# Mutating an antibody Fv against a TIGR00725 family protein

The target is a bacterial TIGR00725 family protein: MALKAGFIFLSPEADPKVDRSTIKTESINIVTIGVADYKMACEVAKELLDQDIKAIELCGGFGNEGVSLVTKAIKGKVPIGVVRFDIHPGLENRSGDIVFNKEAIK

The starting Fv, numbered sequentially along each chain: VH: EVQLVESGGGLVKPGGSLRLSCAASGFTYDHYIMHWVRQAPGKGLEWVSSIYSTYGSTYYADSVKGRFTISRDNSGNSLFLQMNSLRVEDTAVYYCARKDLIRRDDSGETLEFNWGQGTLVTVSS VL: QSVLTQTPSASGTPGQRVTISCSGSRSSIGYANIYWFQQFPGAAPQLLIYRNNNRASGVPARFSGSKSDTSASLAISGLRSEDEAHYYCAAWIMARQSFVFGGGTKVTVL

Modelled complex:
Amino acid sequence: MALKAGFIFLSPEADPKVDRSTIKTESINIVTIGVADYKMACEVAKELLDQDIKAIELCGGFGNEGVSLVTKAIKGKVPIGVVRFDIHPGLENRSGDIVFNKEAIK
Amino acid sequence: EVQLVESGGGLVKPGGSLRLSCAASGFTYDHYIMHWVRQAPGKGLEWVSSIYSTYGSTYYADSVKGRFTISRDNSGNSLFLQMNSLRVEDTAVYYCARKDLIRRDDSGETLEFNWGQGTLVTVSS
Amino acid sequence: QSVLTQTPSASGTPGQRVTISCSGSRSSIGYANIYWFQQFPGAAPQLLIYRNNNRASGVPARFSGSKSDTSASLAISGLRSEDEAHYYCAAWIMARQSFVFGGGTKVTVL
């Protein structure tokens, strides 16, 4: 049985009942679902849990409070991944690959 | 035939309350957003509040937050706006509007955005 | 300061092209989907354009919408006397979690 994972993204005026699609591969089925706010994200996360989802990823539009709300809504029962932008504030909003990836590639 | 009919408007003193209703009929699509939009006499359109059919998420204009509450009945055929602590600047025609979310199929996409005819609210001493 | 700004009026003679502008920001225009509504005197608004340039059902082809990063436009080609109405741009603005209307433009047919 393929691993089931979910990806939740924030989109204006989205309705998660219709703004969703599943990509099925041999090893992984991933459902991508659009939500309009954090309340919808929490409801979708609980729905996914009831559907035997093993992991949930949140798009980069979620702030720290949004991530916390989703985590609490599912009571930590599955891992929550958050898209991290490679651009780092401590590196003048640049990728670490720009700053640290010098001649080592060679 | 799809139809939206507002009711519950009237004359009220500042600080008073009114409850507006909007009856929806003829709609067959279950994925939609309902809006209240108002228009003061001789002025433009001003969004007031929205509610989603899915999970009931609600949104309010800053001018009405804490005073107005949008809701639906369990059937989804009625939309309500509870208006408390009314002010003179709340005087307007209040429209109910419904956006049916975009459907896409092999023949293309469809979006419906329907309006009622409005109900007048007058806030005056 | 208005989030979506429209000039209050525009006019033309029958057969002319009239363009109505809606000015804003990247957050209110560029990252948003623009609606246009038509409102006749004494009547409720009606949807004219959705998602920047898509005509609602039954809307004549002489109505067209367009958008840039900070501005949206409604053009009426072949202006007719029945086009005399108020026109409003509107958008759901994600950064504000709000639906916002422009101030409206009255089109007069001379």
């Amino acid at each position: 049985m393929a691993l089931k994972a979910g990806f939740i993204f924030l989109s204006p005026e989205a309705d998660p009942k219709v703004d969703r699609s599943t990509i099925k591969t041999e090893s992984i089925n991933i459902v991508t679902i659009g939500v309009a706010d954090y309340k919808m994200a929490c409801e979708v996360a609980k729905e996914l849990l009831d559907q035997d989802i093993k992991a949930i990823e949140l798009c980069g539009g979620f702030g720290n409070e949004g991530v916390s709300l989703v985590t609490k809504a599912i009571k930590g029962k599955v891992p929550i991944g958050v898209v991290r932008f490679d651009i780092h504030p401590g590196l003048e909003n640049r990728s670490g690959d720009i700053v640290f990836n010098k001649e080592a590639i060679k | 035939e799809v139809q939206l009919v507002e009711s519950g408007g009237g004359l009220v003193k500042p600080g008073g309350s009114l409850r507006l209703s909007c009856a929806a009929s003829g709609f067959t699509y279950d994925h939609y957003i309902m809006h209240w939009v108002r228009q003061a006499p001789g002025k433009g359109l001003e969004w007031v509040s929205s509610i989603y059919s899915t999970y009931g998420s609600t949104y309010y204009a800053d001018s009405v937050k804490g005073r107005f509450t949008i809701s639906r009945d369990n059937s989804g055929n009625s939309l309500f706006l509870q208006m408390n602590s009314l002010r003179v600047e709340d005087t307007a025609v209040y429209y109910c509007a419904r956006k049916d979310l975009i459907r896409r199929d092999d023949s293309g996409e469809t979006l419906e955005f329907n309006w009622g005819q409005g109900t007048l609210v007058t806030v005056s001493s | 300061q208005s989030v979506l700004t429209q000039t209050p009026s525009a006019s033309g003679t029958p057969g002319q092209r009239v363009t109505i502008s809606c000015s804003g920001s990247r957050s209110s225009i560029g990252y948003a989907n623009i609606y246009w509504f038509q409102q006749f005197p004494g009547a409720a608004p009606q949807l004219l354009i959705y998602r920047n340039n898509n005509r609602a059902s039954g809307v004549p082809a002489r109505f067209s919408g367009s958008k840039s990063d900070t501005s949206a436009s409604l053009a009426i080609s072949g202006l007719r006397s029945e086009d005399e109405a108020h026109y409003y741009c509107a958008a759901w603005i994600m950064a504000r979690q709000s639906f916002v209307f422009g101030g409206g433009t009255k089109v007069t047919v001379l």

None of these antibodies has been made or assayed, so every structure and binding effect here is a computed prediction.

## Round 1: heavy-chain Y55D + S57R and light-chain Y35K

With heavy-chain Y55D + S57R and light-chain Y35K, the modelled interface deteriorates sharply. In CDR-H2, Tyr55 originally lies against target Pro16, Met40 and Glu43 and hydrogen-bonds to Glu47 and, through its backbone, Lys39. Heavy-chain Ser57 hydrogen-bonds to target Asp37, and light-chain Tyr35 to target Glu13.

The variant cannot be placed reliably. Arginine and lysine might seem good partners for those acids, but any benefit is apparently outweighed, perhaps by the loss of the aromatic rings. No single mutation can be blamed.

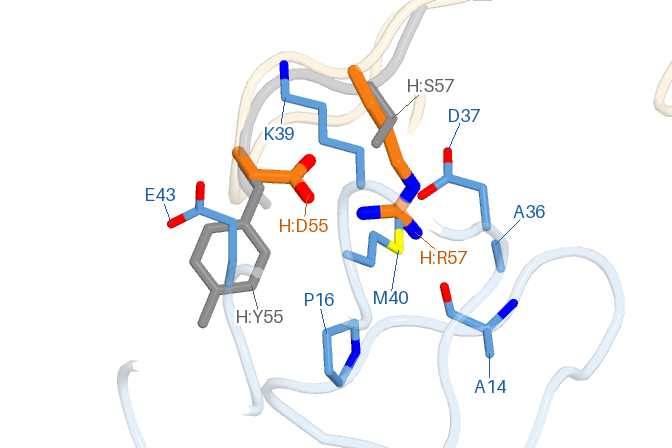
Heavy-chain Y55D + S57R laid onto the earlier pose near target Pro16, Asp37, Met40 and Glu43, with old side chains gray, new ones orange and target residues blue. These views use one predicted model apiece and draw its polar contacts as dashes; the text counts only contacts that most of the models share.

## Round 2: heavy-chain T110P

Heavy-chain T110P scores level with the starting design, which remains the running best. Neither threonine nor proline at this CDR-H3 position keeps contact with the target. Proline restricts the backbone, but here that seems to make no difference.

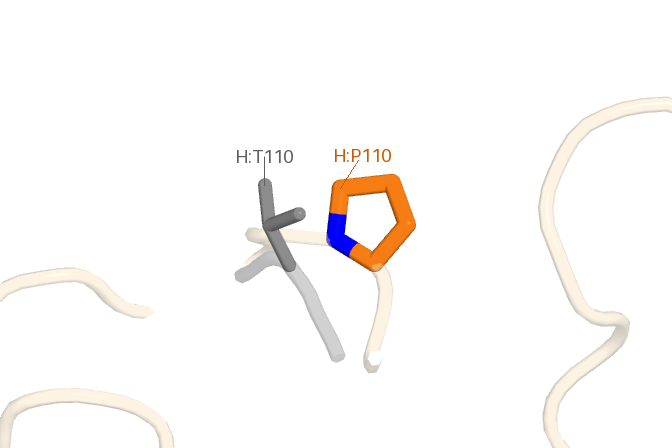
Heavy-chain T110P, with the old binder laid onto the new pose and no target residue close enough to draw.

## Round 3: heavy-chain L101S and light-chain N54R + R96S

Predicted affinity is higher with heavy-chain L101S and light-chain N54R + R96S, and this becomes the running best. Leu101 in CDR-H3 rests against target Asp15, whereas the serine only grazes it. A small polar residue may be a more comfortable neighbor for a carboxylate than leucine is.

Light-chain positions 54 (CDR-L2) and 96 (CDR-L3) have no lasting target contact before or after. The contacts therefore explain little, and the credit belongs to the set.

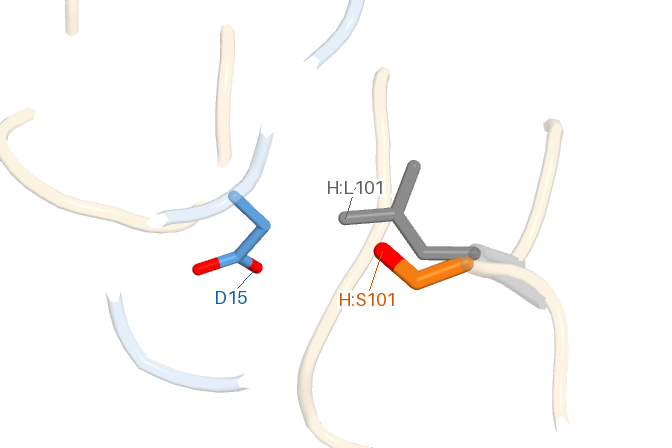
Heavy-chain L101S beside target Asp15, with the old binder laid onto the new pose.

## Round 4: light-chain M94F

Light-chain M94F leaves predicted affinity essentially unchanged and is not kept. Met94 in CDR-L3 touches target Ser11, Pro12, Leu91 and Phe100. Phenylalanine keeps Ser11 and Pro12 but exchanges the others for Leu10, while heavy-chain Tyr52 loses a hydrogen bond to the backbone of target Glu13. This largely greasy spot appears to accept either hydrophobic side chain.

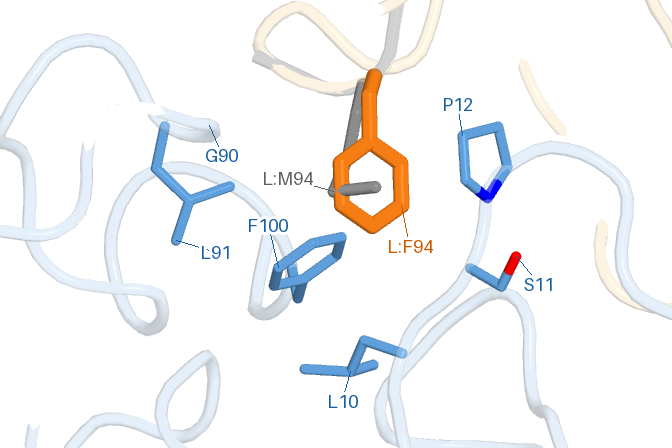
Light-chain M94F among target Leu10, Ser11, Pro12, Leu91 and Phe100.

## Round 5: heavy-chain R104A + E112R

The modelled interface improves with heavy-chain R104A + E112R, and both are carried forward. Neither CDR-H3 position holds a target contact in either version, so the visible changes are elsewhere. Heavy-chain Ser101 now settles against target Asp15, and heavy-chain Arg103 leans on target Val18 and hydrogen-bonds to its backbone. Heavy-chain His31 gives up its hydrogen bond to Asp15.

The pair may reshape the loop so that its other residues reach the target, though their separate effects are unknown.

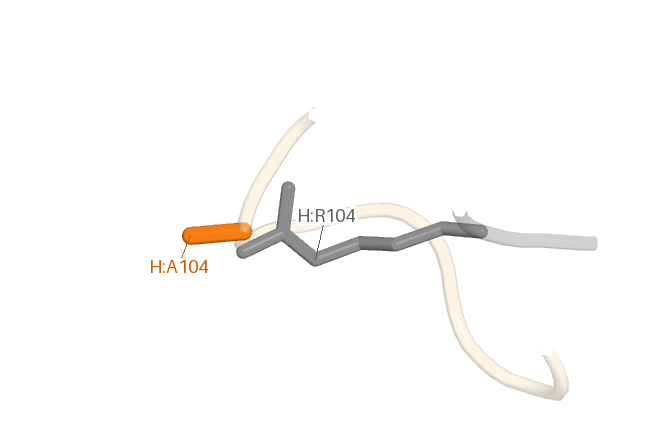
Heavy-chain R104A, with the old binder laid onto the new pose and no target residue within drawing range.

## Round 6: heavy-chain G56S

Heavy-chain G56S is expected to reduce affinity greatly, so glycine stays. Gly56 in CDR-H2 only brushes target Lys39, and serine makes no stable contact. The damage shows in its heavy-chain neighbors: Tyr52 leaves target Ala36, Thr54 stops packing against Asp15, and Tyr55 loses its backbone hydrogen bond to Lys39.

Glycine can adopt backbone angles that are costly for other residues, and this turn probably relies on that. A residue can matter a great deal while contributing almost no contact surface.

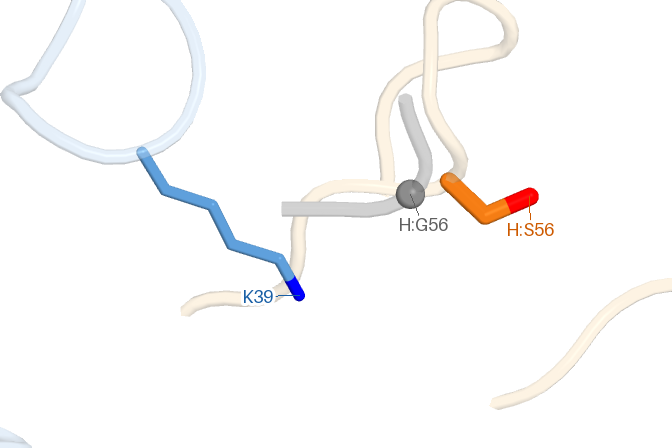
Heavy-chain G56S next to target Lys39.

## Round 7: heavy-chain Y52V + S101G + I102L

Heavy-chain Y52V + S101G + I102L scores far below the running best and is dropped. Tyr52 in CDR-H2 spans target Glu13, Ala36 and Met40 and hydrogen-bonds to the Glu13 backbone. In CDR-H3, Ser101 contacts target Asp15 and Ile102 just reaches Val18.

No dependable binding pose emerges for the variant. Valine has neither tyrosine's reach nor its hydroxyl, making it a natural suspect, but the CDR-H3 mutations could contribute.

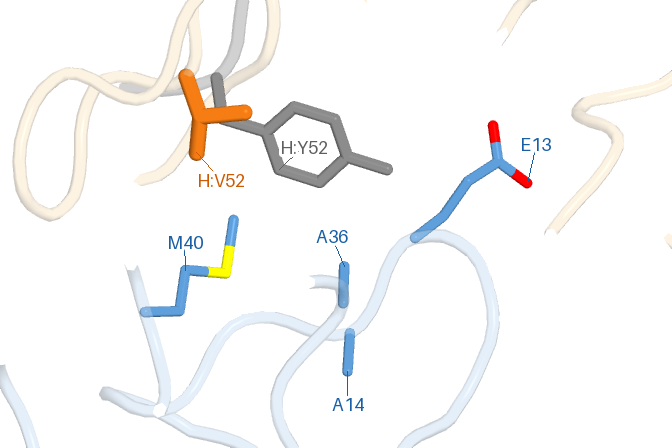
Heavy-chain Y52V with target Glu13, Ala14, Ala36 and Met40.

## Round 8: heavy-chain I33L + Y52S and light-chain Y35K

Combining heavy-chain I33L + Y52S with light-chain Y35K makes predicted affinity much lower, and none is kept. All the original residues pack around target Glu13: Ile33 from CDR-H1, Tyr52 from CDR-H2 and Tyr35 from CDR-L1. The tyrosines also hydrogen-bond to it.

Afterwards the antibody's position on the target is uncertain. Lysine could in principle pair with the glutamate, but the combination probably dismantles the pocket around it.

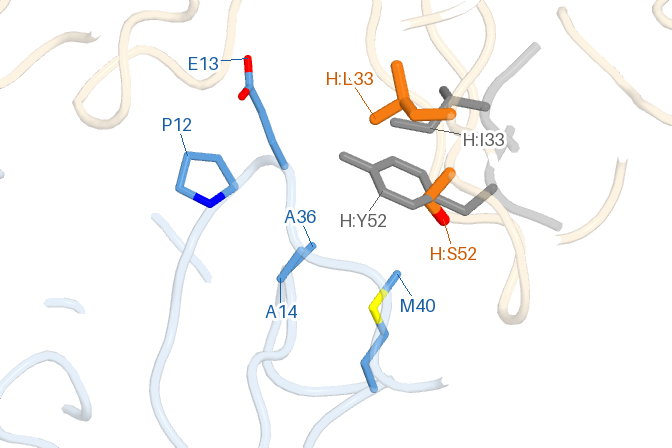
Heavy-chain Y52S + I33L near target Pro12, Glu13, Ala36 and Met40.

## Round 9: heavy-chain S53G + Y55S + Y59W

The modelled interface deteriorates badly with heavy-chain S53G + Y55S + Y59W, all in CDR-H2, and the running best stands. Beforehand, Ser53 skims target Asp15, Tyr55 covers Pro16, Met40 and Glu43, and Tyr59 hydrogen-bonds to Asp37.

The variant has no trustworthy pose to inspect. Serine is too small to cover what Tyr55 does, tryptophan lacks Tyr59's hydroxyl, and glycine may loosen the loop. Any of these could be responsible.

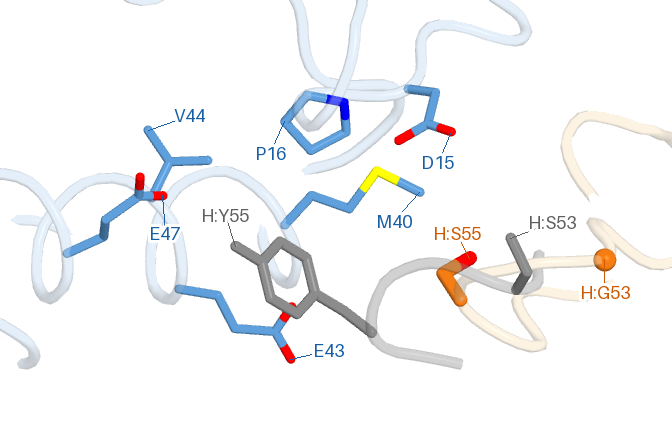
Heavy-chain Y55S + S53G near target Asp15, Pro16, Met40, Glu43 and Glu47.

## Round 10: light-chain S96E

Light-chain S96E scores about the same as the running best, so serine remains. Ser96 makes glancing contact with target Arg94, while the glutamate hydrogen-bonds to target Lys102. That bond uses the antibody's backbone and so does not require an acidic side chain, which may be why the added charge brings no advantage.

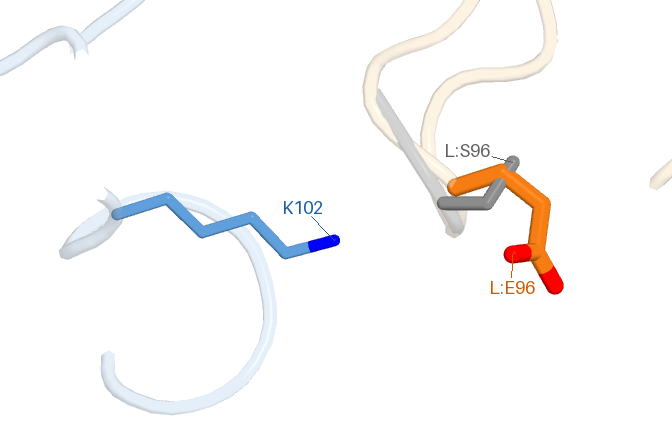
Light-chain S96E beside target Lys102.

## Round 11: heavy-chain S57N

Predicted affinity is lower with heavy-chain S57N, which is not adopted. Asparagine preserves serine's hydrogen bond to target Asp37 and even adds contact with Met40. However, heavy-chain Thr54 loses its packing against target Asp15, and heavy-chain Tyr55 and Arg103 lose their hydrogen bonds to target Lys39 and Val18, respectively.

The larger side chain seems to nudge the antibody out of position, costing more elsewhere than it gains locally.

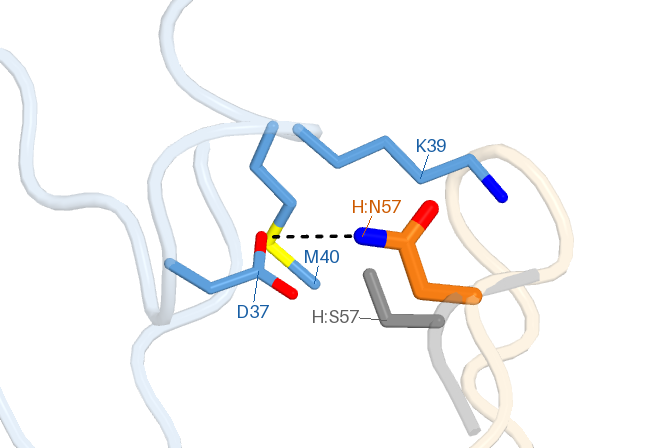
Heavy-chain S57N with target Asp37, Lys39 and Met40.

## Round 12: heavy-chain S107P

Heavy-chain S107P is expected to enhance affinity and joins the running best. This CDR-H3 position makes no persistent target contact as serine or proline, so contacts do not explain the gain. Proline may steady a useful loop shape. If so, the effect depends on position, since T110P changed little.

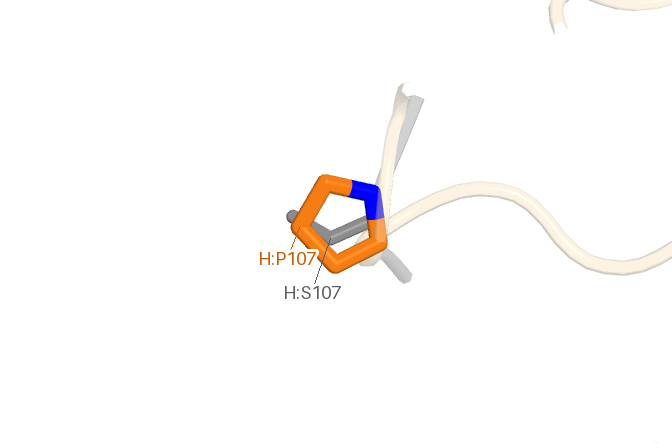
Heavy-chain S107P, with the old binder laid onto the new pose and no target residue near enough to show.

## Round 13: heavy-chain Y52L + R103P and light-chain Q97N

Heavy-chain Y52L + R103P with light-chain Q97N scores far below the running best and is set aside. Leu52 retains only target Met40, losing Ala36 and Glu13. Heavy-chain Ile33 and light-chain Tyr35 also stop packing against Glu13.

Pro103 still touches target Val18 but cannot donate arginine's hydrogen bonds to the backbone of Val18 and Arg20. In CDR-L3, Gln97 lies against target Val99, Phe100 and Lys102, whereas the shorter asparagine hydrogen-bonds to the Ala36 backbone instead. With losses at each site, the cause cannot be isolated.

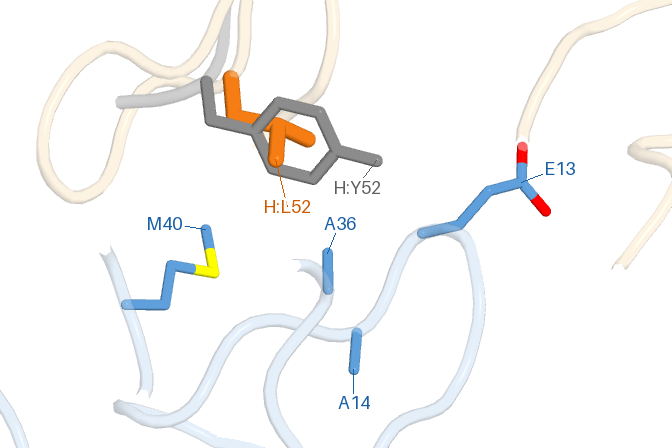
Heavy-chain Y52L with target Glu13, Ala14, Ala36 and Met40.

## Round 14: heavy-chain Y52T

On its own, heavy-chain Y52T gives a much lower predicted affinity, and tyrosine is retained. Its contacts with target Glu13, Ala36 and Met40 give way to a complex with no reliable orientation.

Threonine has a hydroxyl, but presumably cannot carry it as far as the Glu13 backbone or replace the ring's packing. Losing Tyr52 is enough for a large drop here, which suggests it also contributes in rounds 7, 8 and 13.

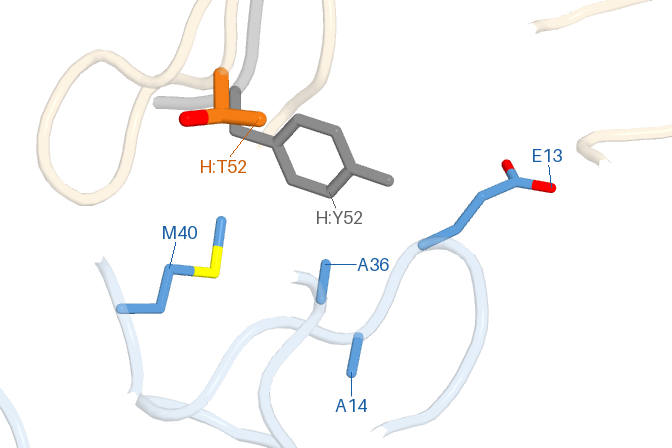
Heavy-chain Y52T facing target Glu13, Ala14, Ala36 and Met40.

## Round 15: light-chain S27A + Y31M

The modelled interface neither improves nor deteriorates appreciably with light-chain S27A + Y31M, and the running best is unchanged. In CDR-L1, Ala27 keeps serine's contact with target Glu92 but not its hydrogen bond. Tyr31 rests on target Gly90, while methionine only brushes Pro89 and Gly90. These contacts appear to be peripheral, as weakening them together costs little.

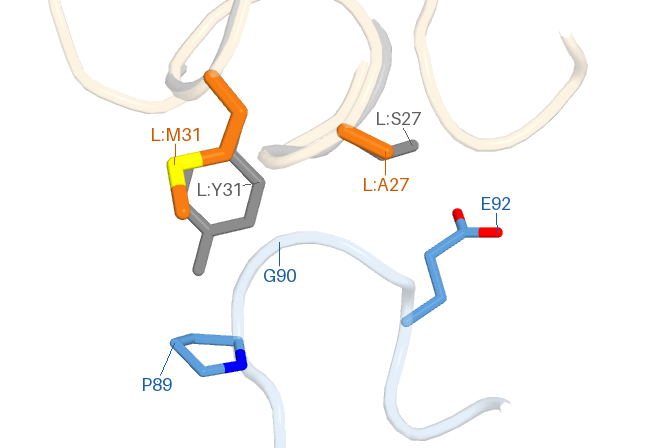
Light-chain Y31M + S27A beside target Pro89, Gly90 and Glu92.

## Round 16: heavy-chain Y55R

Heavy-chain Y55R is expected to reduce affinity severely and is not kept. Tyr55 lies across target Pro16, Met40, Glu43 and Glu47, with hydrogen bonds to Lys39 and Glu47. With arginine, no convincing pose is found, despite the nearby glutamates.

Variants carrying aspartate or serine here also fare poorly, though alongside other mutations. The likely requirement is a flat ring against proline and methionine, which complementary charge does not replace.

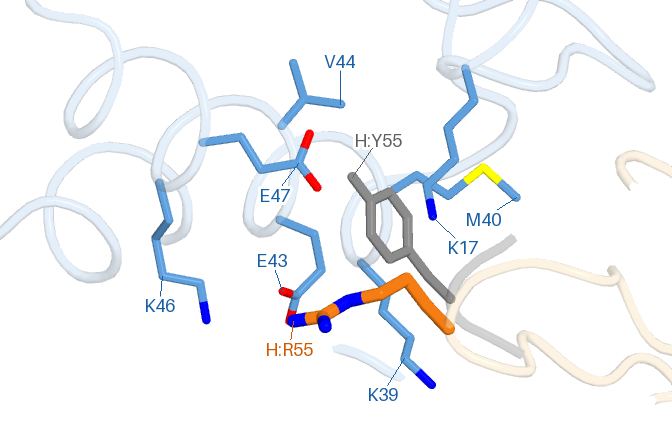
Heavy-chain Y55R laid onto the earlier pose near target Lys39, Met40, Glu43 and Glu47.

## The resulting design and what the target favors

The overall best is the round 12 design, with heavy-chain L101S + R104A + S107P + E112R and light-chain N54R + R96S. It scores far above the start and has a confidently modelled interface.

Its sequence is: VH: EVQLVESGGGLVKPGGSLRLSCAASGFTYDHYIMHWVRQAPGKGLEWVSSIYSTYGSTYYADSVKGRFTISRDNSGNSLFLQMNSLRVEDTAVYYCARKDSIRADDPGETLRFNWGQGTLVTVSS VL: QSVLTQTPSASGTPGQRVTISCSGSRSSIGYANIYWFQQFPGAAPQLLIYRNNRRASGVPARFSGSKSDTSASLAISGLRSEDEAHYYCAAWIMASQSFVFGGGTKVTVL

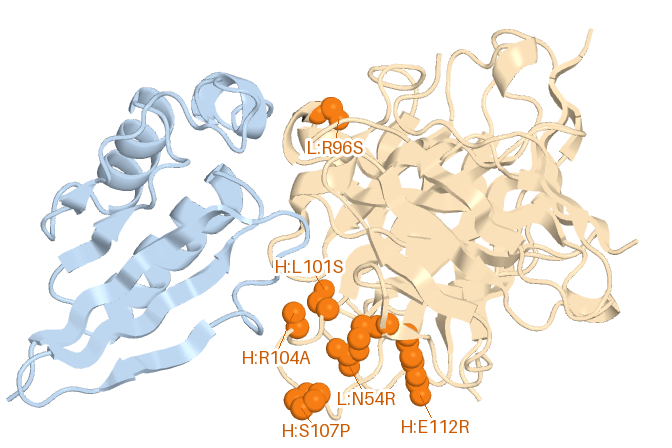
The whole final complex, with the target pale blue, the antibody pale orange and side chains that differ from the start as orange spheres.

The predictions favor an intact CDR-H2 against target residues 13–17 and 36–47. Heavy-chain 52 and 55 want tyrosine, whose ring packs while its hydroxyl hydrogen-bonds. Position 56 wants glycine, and 57 prefers serine to the larger asparagine beside target Asp37.

Other heavy-chain contacts look worth preserving, although they are never changed alone: Thr54 at target Asp15, Tyr59 at Asp37, and Arg103 along Val18 and Arg20. The same goes for the residues around target Glu13, namely heavy-chain Ile33, the salt-bridging heavy-chain Lys99, and light-chain Tyr35 and Trp92.

The light-chain edge is more forgiving, accepting methionine or phenylalanine at 94, serine or glutamate at 96, and paired changes at 27 and 31. Every predicted gain involves CDR-H3, mostly at positions away from the target, so loop shape seems the place to explore. The predictions argue against shrinking the central tyrosines, crowding the CDR-H2 turn, or trading a ring for a positive charge simply because the target is acidic.